# Tuning a nanobody against a Streptomyces oxidoreductase domain

The starting design was a nanobody with no reliably predicted position on its target, a molybdenum cofactor oxidoreductase dimerisation domain-containing protein from Streptomyces. All structures and binding effects described here are computed predictions, not laboratory measurements.

Target sequence: MASQGLPLLFPRYDVPTDGMKTVPAKNGQRIGLAATGHAGYAPGQLTAAKVSFSYDGGETWHAATTAQQGGRWSATVDHADAAGESVTLRTELADANGTSVVQTVDDAYAVR

Starting nanobody: QVQLVESGGGLVQAGGTLKLSCAASGSTSSIRVMAWYRQAPGKQRELVASIRKTGRTNYADSVKGRFTISKDNAENTLYLRMNSLKPEDTAVYYCKARTQVGYDEREYWGQGTQVTVSS

Modelled complex:
Amino acid sequence: MASQGLPLLFPRYDVPTDGMKTVPAKNGQRIGLAATGHAGYAPGQLTAAKVSFSYDGGETWHAATTAQQGGRWSATVDHADAAGESVTLRTELADANGTSVVQTVDDAYAVR
Amino acid sequence: QVQLVESGGGLVQAGGTLKLSCAASGSTSSIRVMAWYRQAPGKQRELVASIRKTGRTNYADSVKGRFTISKDNAENTLYLRMNSLKPEDTAVYYCKARTQVGYDEREYWGQGTQVTVSS
Repeated sequence: MASQGLPLLFPRYDVPTDGMKTVPAKNGQRIGLAATGHAGYAPGQLTAAKVSFSYDGGETWHAATTAQQGGRWSATVDHADAAGESVTLRTELADANGTSVVQTVDDAYAVR
Repeated sequence: QVQLVESGGGLVQAGGTLKLSCAASGSTSSIRVMAWYRQAPGKQRELVASIRKTGRTNYADSVKGRFTISKDNAENTLYLRMNSLKPEDTAVYYCKARTQVGYDEREYWGQGTQVTVSS
């Protein structure tokens, strides 16, 4: 008897960084968003995504704009005045099955 | 769960130096960020400085160049070295820790330590 895994989502990020894990200091930087399931759970289609970013380790937050195009989700972050900062990301995702996740990633990338 | 105990506050003359300590105990391996906040009478609590598990720091503009946050991971103790103190630095200083275990985030506060800077 195979058992279904718990309905858990694991966020996946596509950040177009250089070889030093940095992005340019610009507005309009896009980040790809997706999710995978745990131990045999197949996620439903993502129905919601909220992304926030922080330069102070999550003590204060800025909102990113999220969008869905062709079933793919993305977030747009604005870093034009943030050269030299290290970014903490917080991502909230929900799928069509009612499963959701909140994840915070410290030092996800730096801004050059 | 995490307990935080601040110490090192006191009365100091303007231009002086003070070093605050915050001893953390309990599930300290789960701490992601530690920070110092302060609250002057009649004002809202404000962020002074923070330090991430990676060692990266951030400071409020009003304290940059004068205050240094640091952490001793072996002792699980957070520090704030305050140089060139001004009367406007007078406040109760609070230690804060934020933990993360999987997707469960919690924050913990100390009871605070009074810093008074006389002119």

Numbering runs sequentially along each chain, with no antibody scheme, and residues belong to the nanobody unless assigned to the target. Each trial mutated the best design so far, the incumbent, and was compared with it.

## Trial 1: V101D

V101, in CDR3, had no assignable contacts. Aspartate was predicted to be tolerated, and the incumbent stayed. Trading a hydrophobic side chain for an acid left the nanobody's position unresolved.

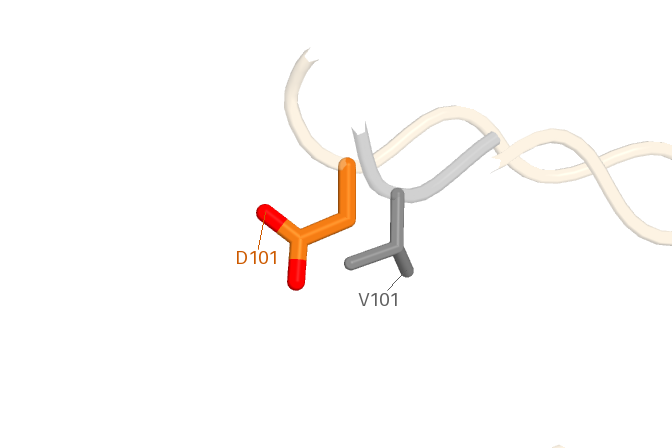
V101D, with no target residue near enough to draw; close-ups show old side chains gray, new ones orange and target residues blue. The close-ups each come from a single predicted structure, whose polar contacts are dashed; a bond that most other predictions lack is treated as absent in the text.

## Trial 2: R32G, N58R and Y103V

These mutations spanned all three CDRs, at positions with no known partners. Together they were computed to be unfavorable. The variant also lacked a dependable pose, so contacts could not explain why.

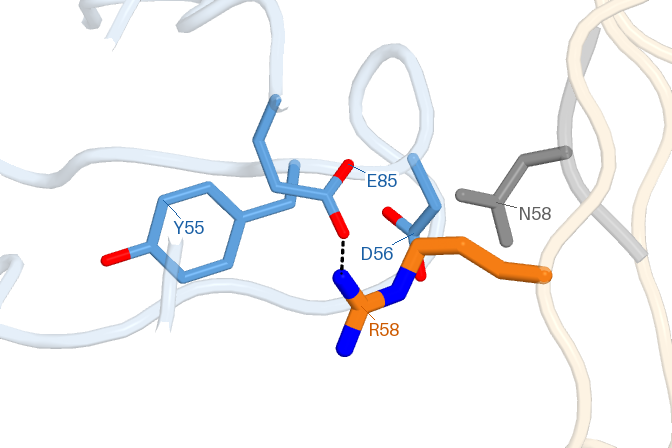
N58R with target Y55, D56 and E85.

## Trial 3: R32E

This mutation reversed the charge of R32, a still unplaced CDR1 residue. A predicted loss followed. No pose emerged, though an extra acid may suit this acid-rich target poorly.

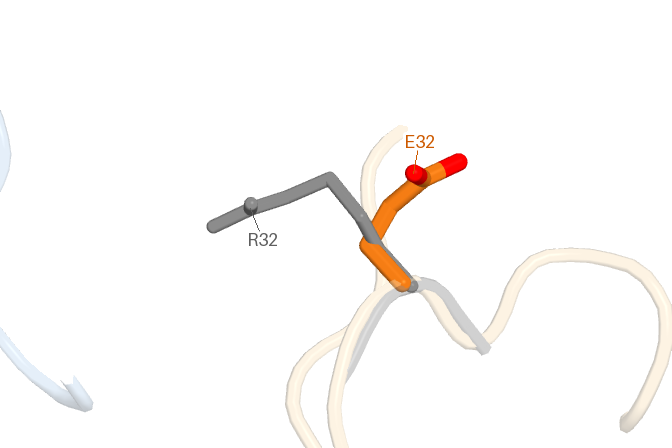
R32E, with the old binder overlaid on the new pose and no target residue near enough to draw.

## Trial 4: E105Q

E105, in CDR3, had no established partner before its acid became an amide. The mutation was predicted to be advantageous, and the variant became the incumbent. The nanobody now had a defined pose, with Q105 resting against target T104 and hydrogen-bonding to it. Removing a negative charge may have eased docking near target D106 and D107 in this background.

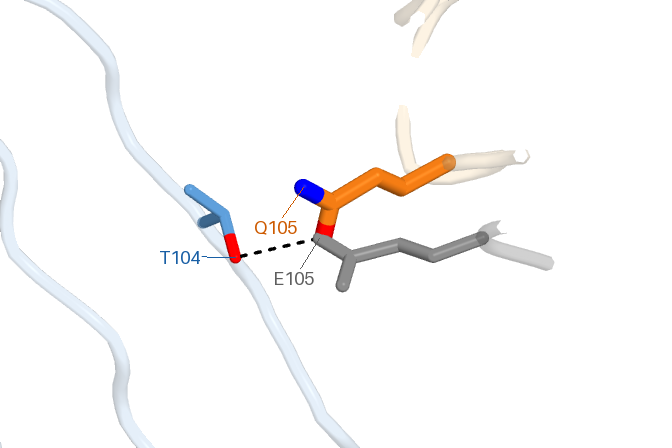
E105Q with target T104.

## Trial 5: N58E, Q100K and Y103G

N58 lay against target D56, and Q100 grazed target T104. Y103 covered target F10, P11, V101 and Q103, hydrogen-bonding to the last. The combination was computed to be neutral and was not kept.

The pose shifted. E58 met target T60 and H62, K100 formed salt bridges with target D106 and D107, and R32 also paired with target D107. G103 made no lasting contact, and L47 and S50 lost their holds on target E59 and D56. New charge pairs may have offset the lost packing.

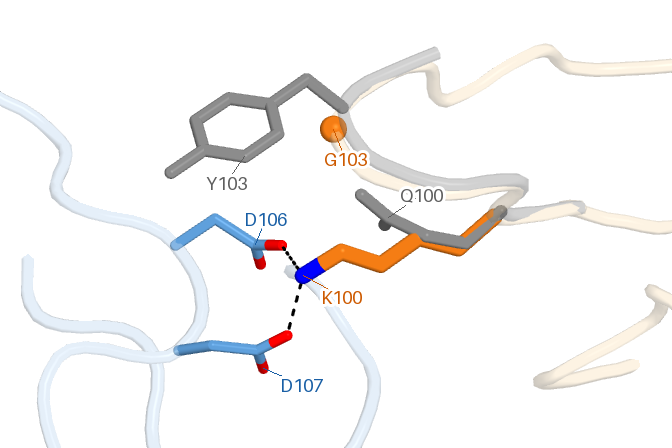
Y103G and Q100K with target D106 and D107, the old binder overlaid on the new pose.

## Trial 6: V33L, R52F and Y103H

V33 sat against target G57 and E59, and Y103 covered the patch around target F10. R52 hydrogen-bonded to the backbone of target Y55 and S86, lay on target G57 and formed a salt bridge with target D107. The set was predicted to be severely damaging. The pose became uncertain, plausibly in part because phenylalanine cannot replace arginine's polar bonds.

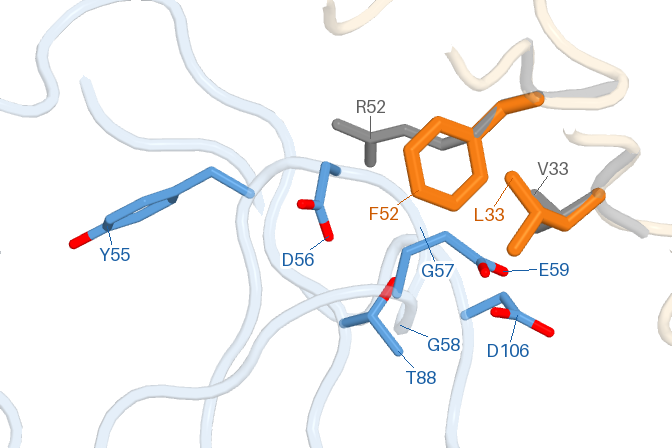
R52F and V33L overlaid on the incumbent's pose, with target Y55 through E59, T88 and D106.

## Trial 7: T54I, R98L and Y103R

T54 brushed target D107, while R98 bonded to the backbone of target G57 and paired with target D106. Y103 lay on the F10 patch of the target. The result was a large predicted loss, with no reliable pose. Removing a salt bridge and placing charge on a mostly nonpolar patch could both have contributed.

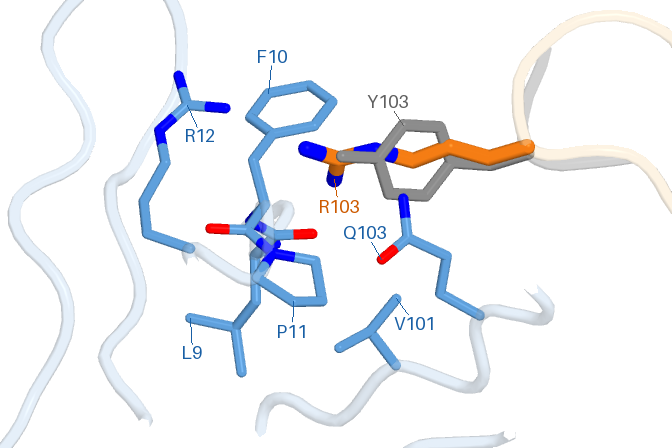
Y103R overlaid on the incumbent's pose, with target F10, P11, V101 and Q103.

## Trial 8: N58H, Y103F and E107H

N58 touched target D56, Y103 combined packing with its hydrogen bond to target Q103, and E107 had no regular partner. This trio was computed to be highly favorable and became the incumbent.

H58 stayed against target D56, which L47 now touched too. F103 kept the ring's packing without the hydrogen bond, and H107 remained unengaged. A less polar ring may suit the patch, and losing an acid may reduce repulsion, but no mutation could be credited separately.

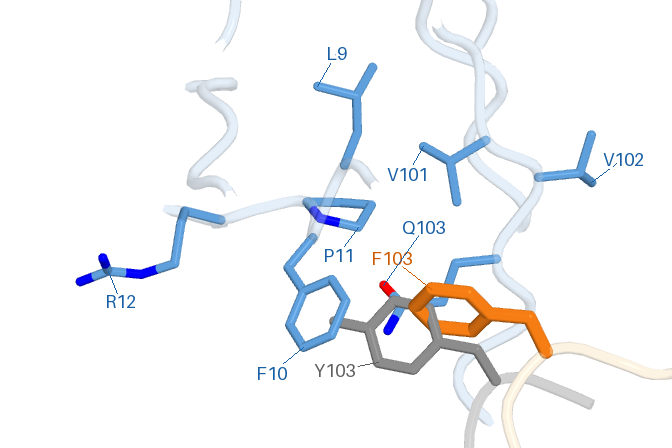
Y103F with target F10, P11, V101 and Q103.

## Trial 9: S50T

S50, in CDR2, hydrogen-bonded to the backbone of target D56. Threonine was predicted to be tolerated, leaving the incumbent in place. T50 kept the bond and packed against target E59, while A35 lost its contact with that residue. The extra methyl apparently traded one contact for another.

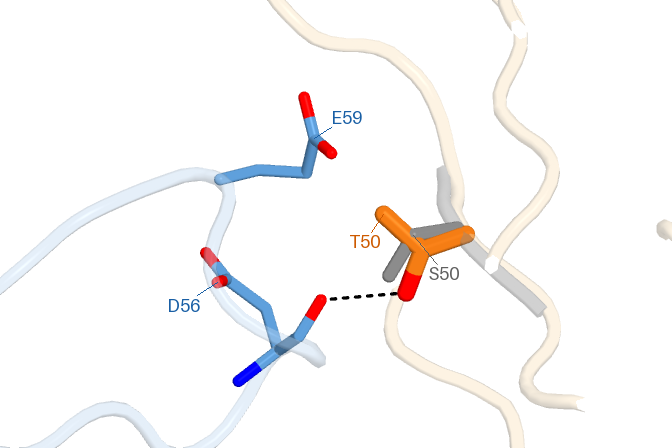
S50T with target D56 and E59.

## Trial 10: R32Y, R56Q and F103W

R32 skimmed target D106, and F103 covered the target's F10 patch. R56 bonded to the backbone of target G84 and lay against target S86. These mutations were computed to be strongly unfavorable. Docking became uncertain, perhaps through the loss of two positive charges, the bulkier ring, or both.

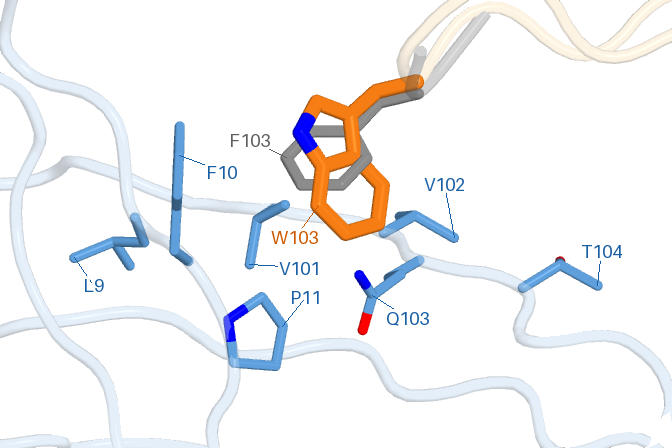
F103W overlaid on the incumbent's pose, with target F10, P11, V101 and Q103.

## Trial 11: R52G

R52 linked target Y55, G57, S86 and D107. Replacing it with glycine alone brought a large predicted loss, and the nanobody no longer docked reliably. Arginine can donate several hydrogen bonds while pairing with an acid, so it probably anchored these separate stretches of the target at once.

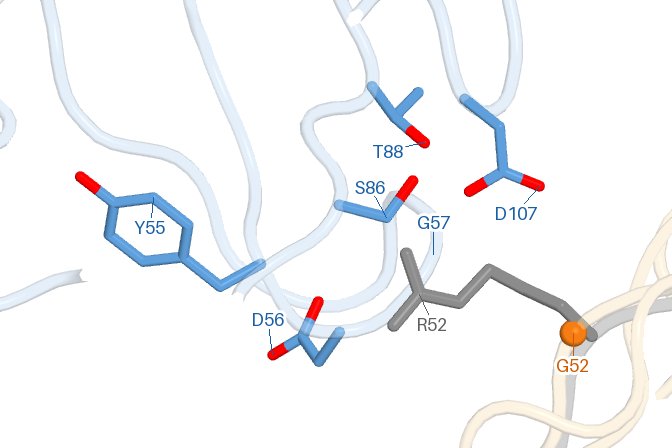
R52G overlaid on the incumbent's pose, with target Y55, G57, S86 and D107.

## Trial 12: R32Y, T54S and F103H

R32 and T54 lightly touched target D106 and D107, respectively, while F103 packed more broadly around target F10. The variant was predicted to be very damaging. It had no trustworthy pose. A smaller, more polar ring may cover the patch poorly, although the other mutations could share the blame.

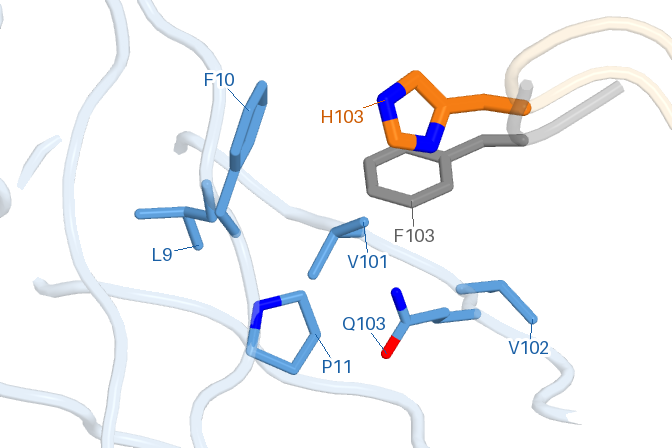
F103H overlaid on the incumbent's pose, with target F10, P11, V101 and Q103.

## Trial 13: R56Y

R56, in CDR2, reached the backbone of target G84 and rested on target S86. Tyrosine was computed to be sharply unfavorable. The pose dissolved, suggesting that a rigid, neutral ring could not supply arginine's reach and hydrogen bonding here.

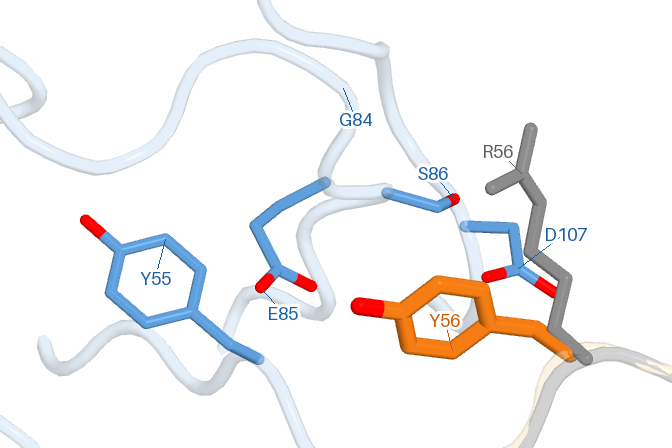
R56Y overlaid on the incumbent's pose, with target G84, E85 and S86.

## Trial 14: V33K, Q100H and Q105Y

V33 packed against target G57 and E59. Q100 grazed target T104, to which Q105 hydrogen-bonded. A large predicted loss resulted, with no credible pose. Larger side chains at 33 and 105 may have crowded the interface, but neither was tested alone.

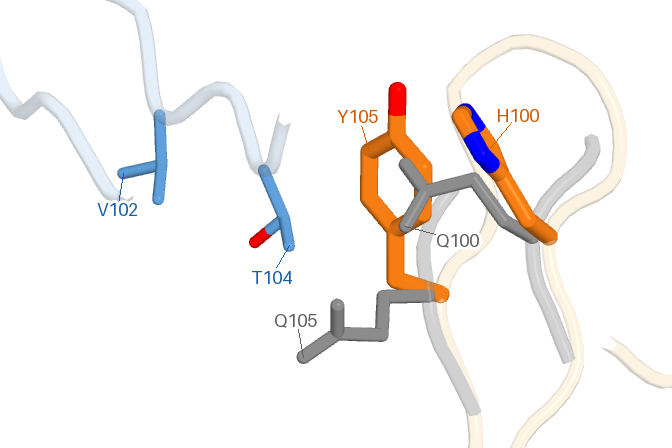
Q105Y and Q100H overlaid on the incumbent's pose, with target V102 and T104.

## Trial 15: R32K and F103Y

R32 brushed target D106, and F103 lay on target F10, P11, V101 and Q103. This conservative pair was predicted to be damaging. K32 kept the light contact, while Y103 regained the hydrogen bond to target Q103 but lost target P11. Packing may matter more than that bond, though the lysine could also have been responsible.

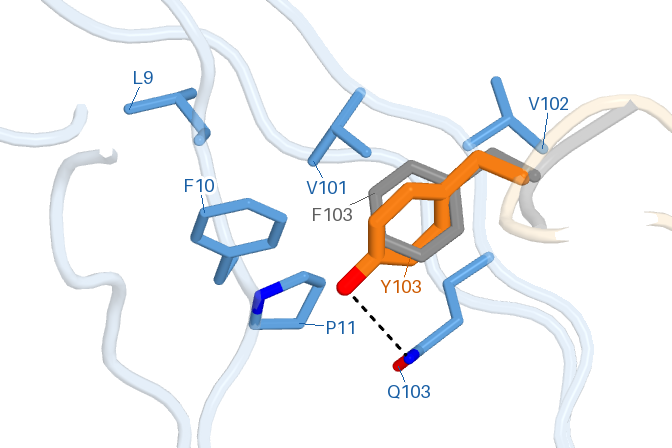
F103Y with target F10, P11, V101 and Q103.

## Trial 16: R32Q, R56K and K96P

R32 skimmed target D106, R56 held target G84 and S86, and K96 formed a salt bridge with target E59. The mutations were computed to be neutral overall, so the incumbent remained. The nanobody docked differently, with P96 against target M20 and neither Q32 nor K56 steadily engaged. The tie therefore said little about what the incumbent's pose could spare.

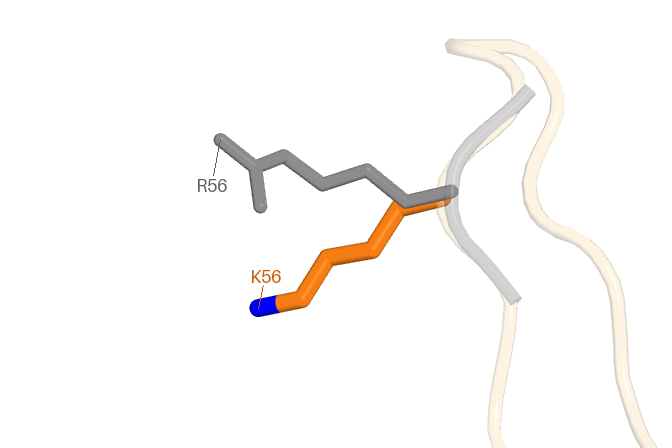
R56K, with the old binder overlaid on the new pose and no target residue near enough to draw.

## Trial 17: Q100L and Q105E

Q100 just reached target T104, and Q105 hydrogen-bonded to it. The pair, which restored the original glutamate, gave a predicted gain and became the incumbent.

L100 lightly touched target T104 and D106. E105 kept the hydrogen bond and packed against target T104, while R52 added packing on target S86. These small changes did not clearly explain the gain. Glutamine had helped in trial 4, so the preference at 105 may depend on the surrounding sequence.

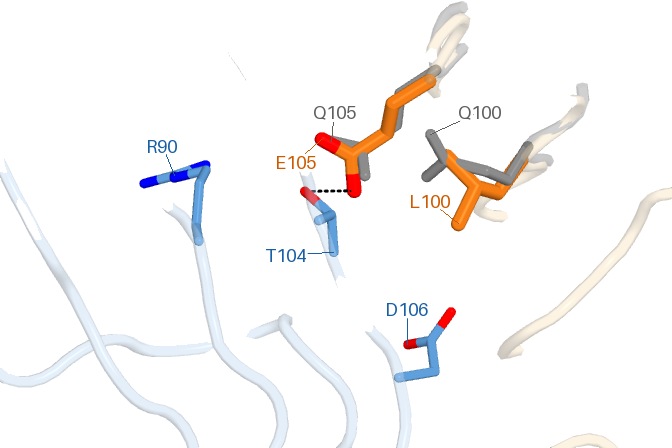
Q105E and Q100L with target R90, T104 and D106.

## Trial 18: R56K, H58N and L100S

R56 held target G84 and S86, H58 rested on target D56, and L100 grazed target T104 and D106. The set was predicted to be heavily damaging.

K56 exchanged arginine's contacts for a salt bridge with target E85. N58 stayed on target D56 and bonded to the backbone of target Y55, while S100 lost touch. The new polar bonds apparently could not make up for what was removed.

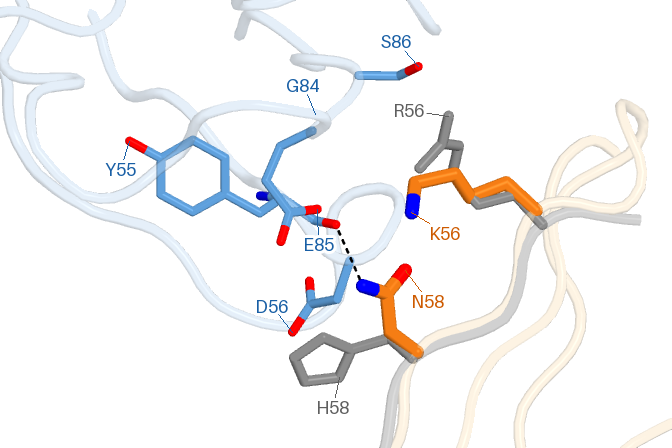
R56K and H58N with target Y55, D56, G84, E85 and S86.

## Trial 19: R32V and V33I

R32 by now formed a salt bridge with target D106, and V33 sat against target G57 and E59. The pair was computed to be very unfavorable. No dependable pose remained, possibly because valine removed the charge pair or isoleucine crowded the target's loop.

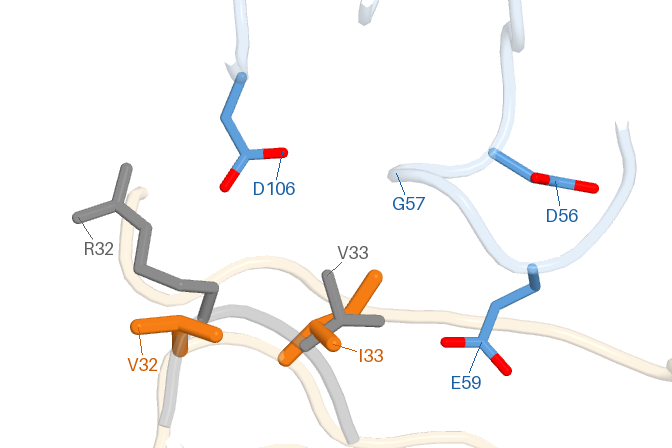
V33I and R32V with target D56, G57, E59 and D106.

## What the target wants

The best design came from trial 17 and carried N58H, Q100L, Y103F and E107H. It had a confidently modelled interface and a large predicted gain over the start.

Final nanobody: QVQLVESGGGLVQAGGTLKLSCAASGSTSSIRVMAWYRQAPGKQRELVASIRKTGRTHYADSVKGRFTISKDNAENTLYLRMNSLKPEDTAVYYCKARTLVGFDERHYWGQGTQVTVSS

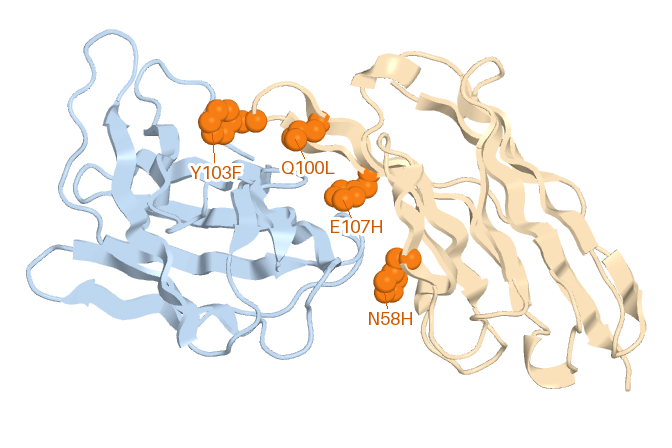
The final complex, target pale blue and nanobody pale orange, with side chains that differ from the start as orange spheres.

The predictions favor positive side chains facing the target's acidic loops: R32 and R98 at target D106, R52 at target D107, and K96 at target E59. Single mutations most clearly support R52 and R56, both of which bond to target backbone.

The target loop from D56 to T60 is met by packing from V33, A35, L47 and H58, with hydrogen bonds from Y37 and from serine or threonine at 50. The target patch of F10, P11, V101 and Q103 appears to prefer phenylalanine at 103, although that mutation was never isolated. Position 105 can bond to target T104 with glutamate or glutamine, and the best design paired glutamate with leucine at 100.

In this pose, the predictions argue against removing the interface arginines and, more tentatively, against enlarging V33 or placing charged, more polar or bulkier residues at 103.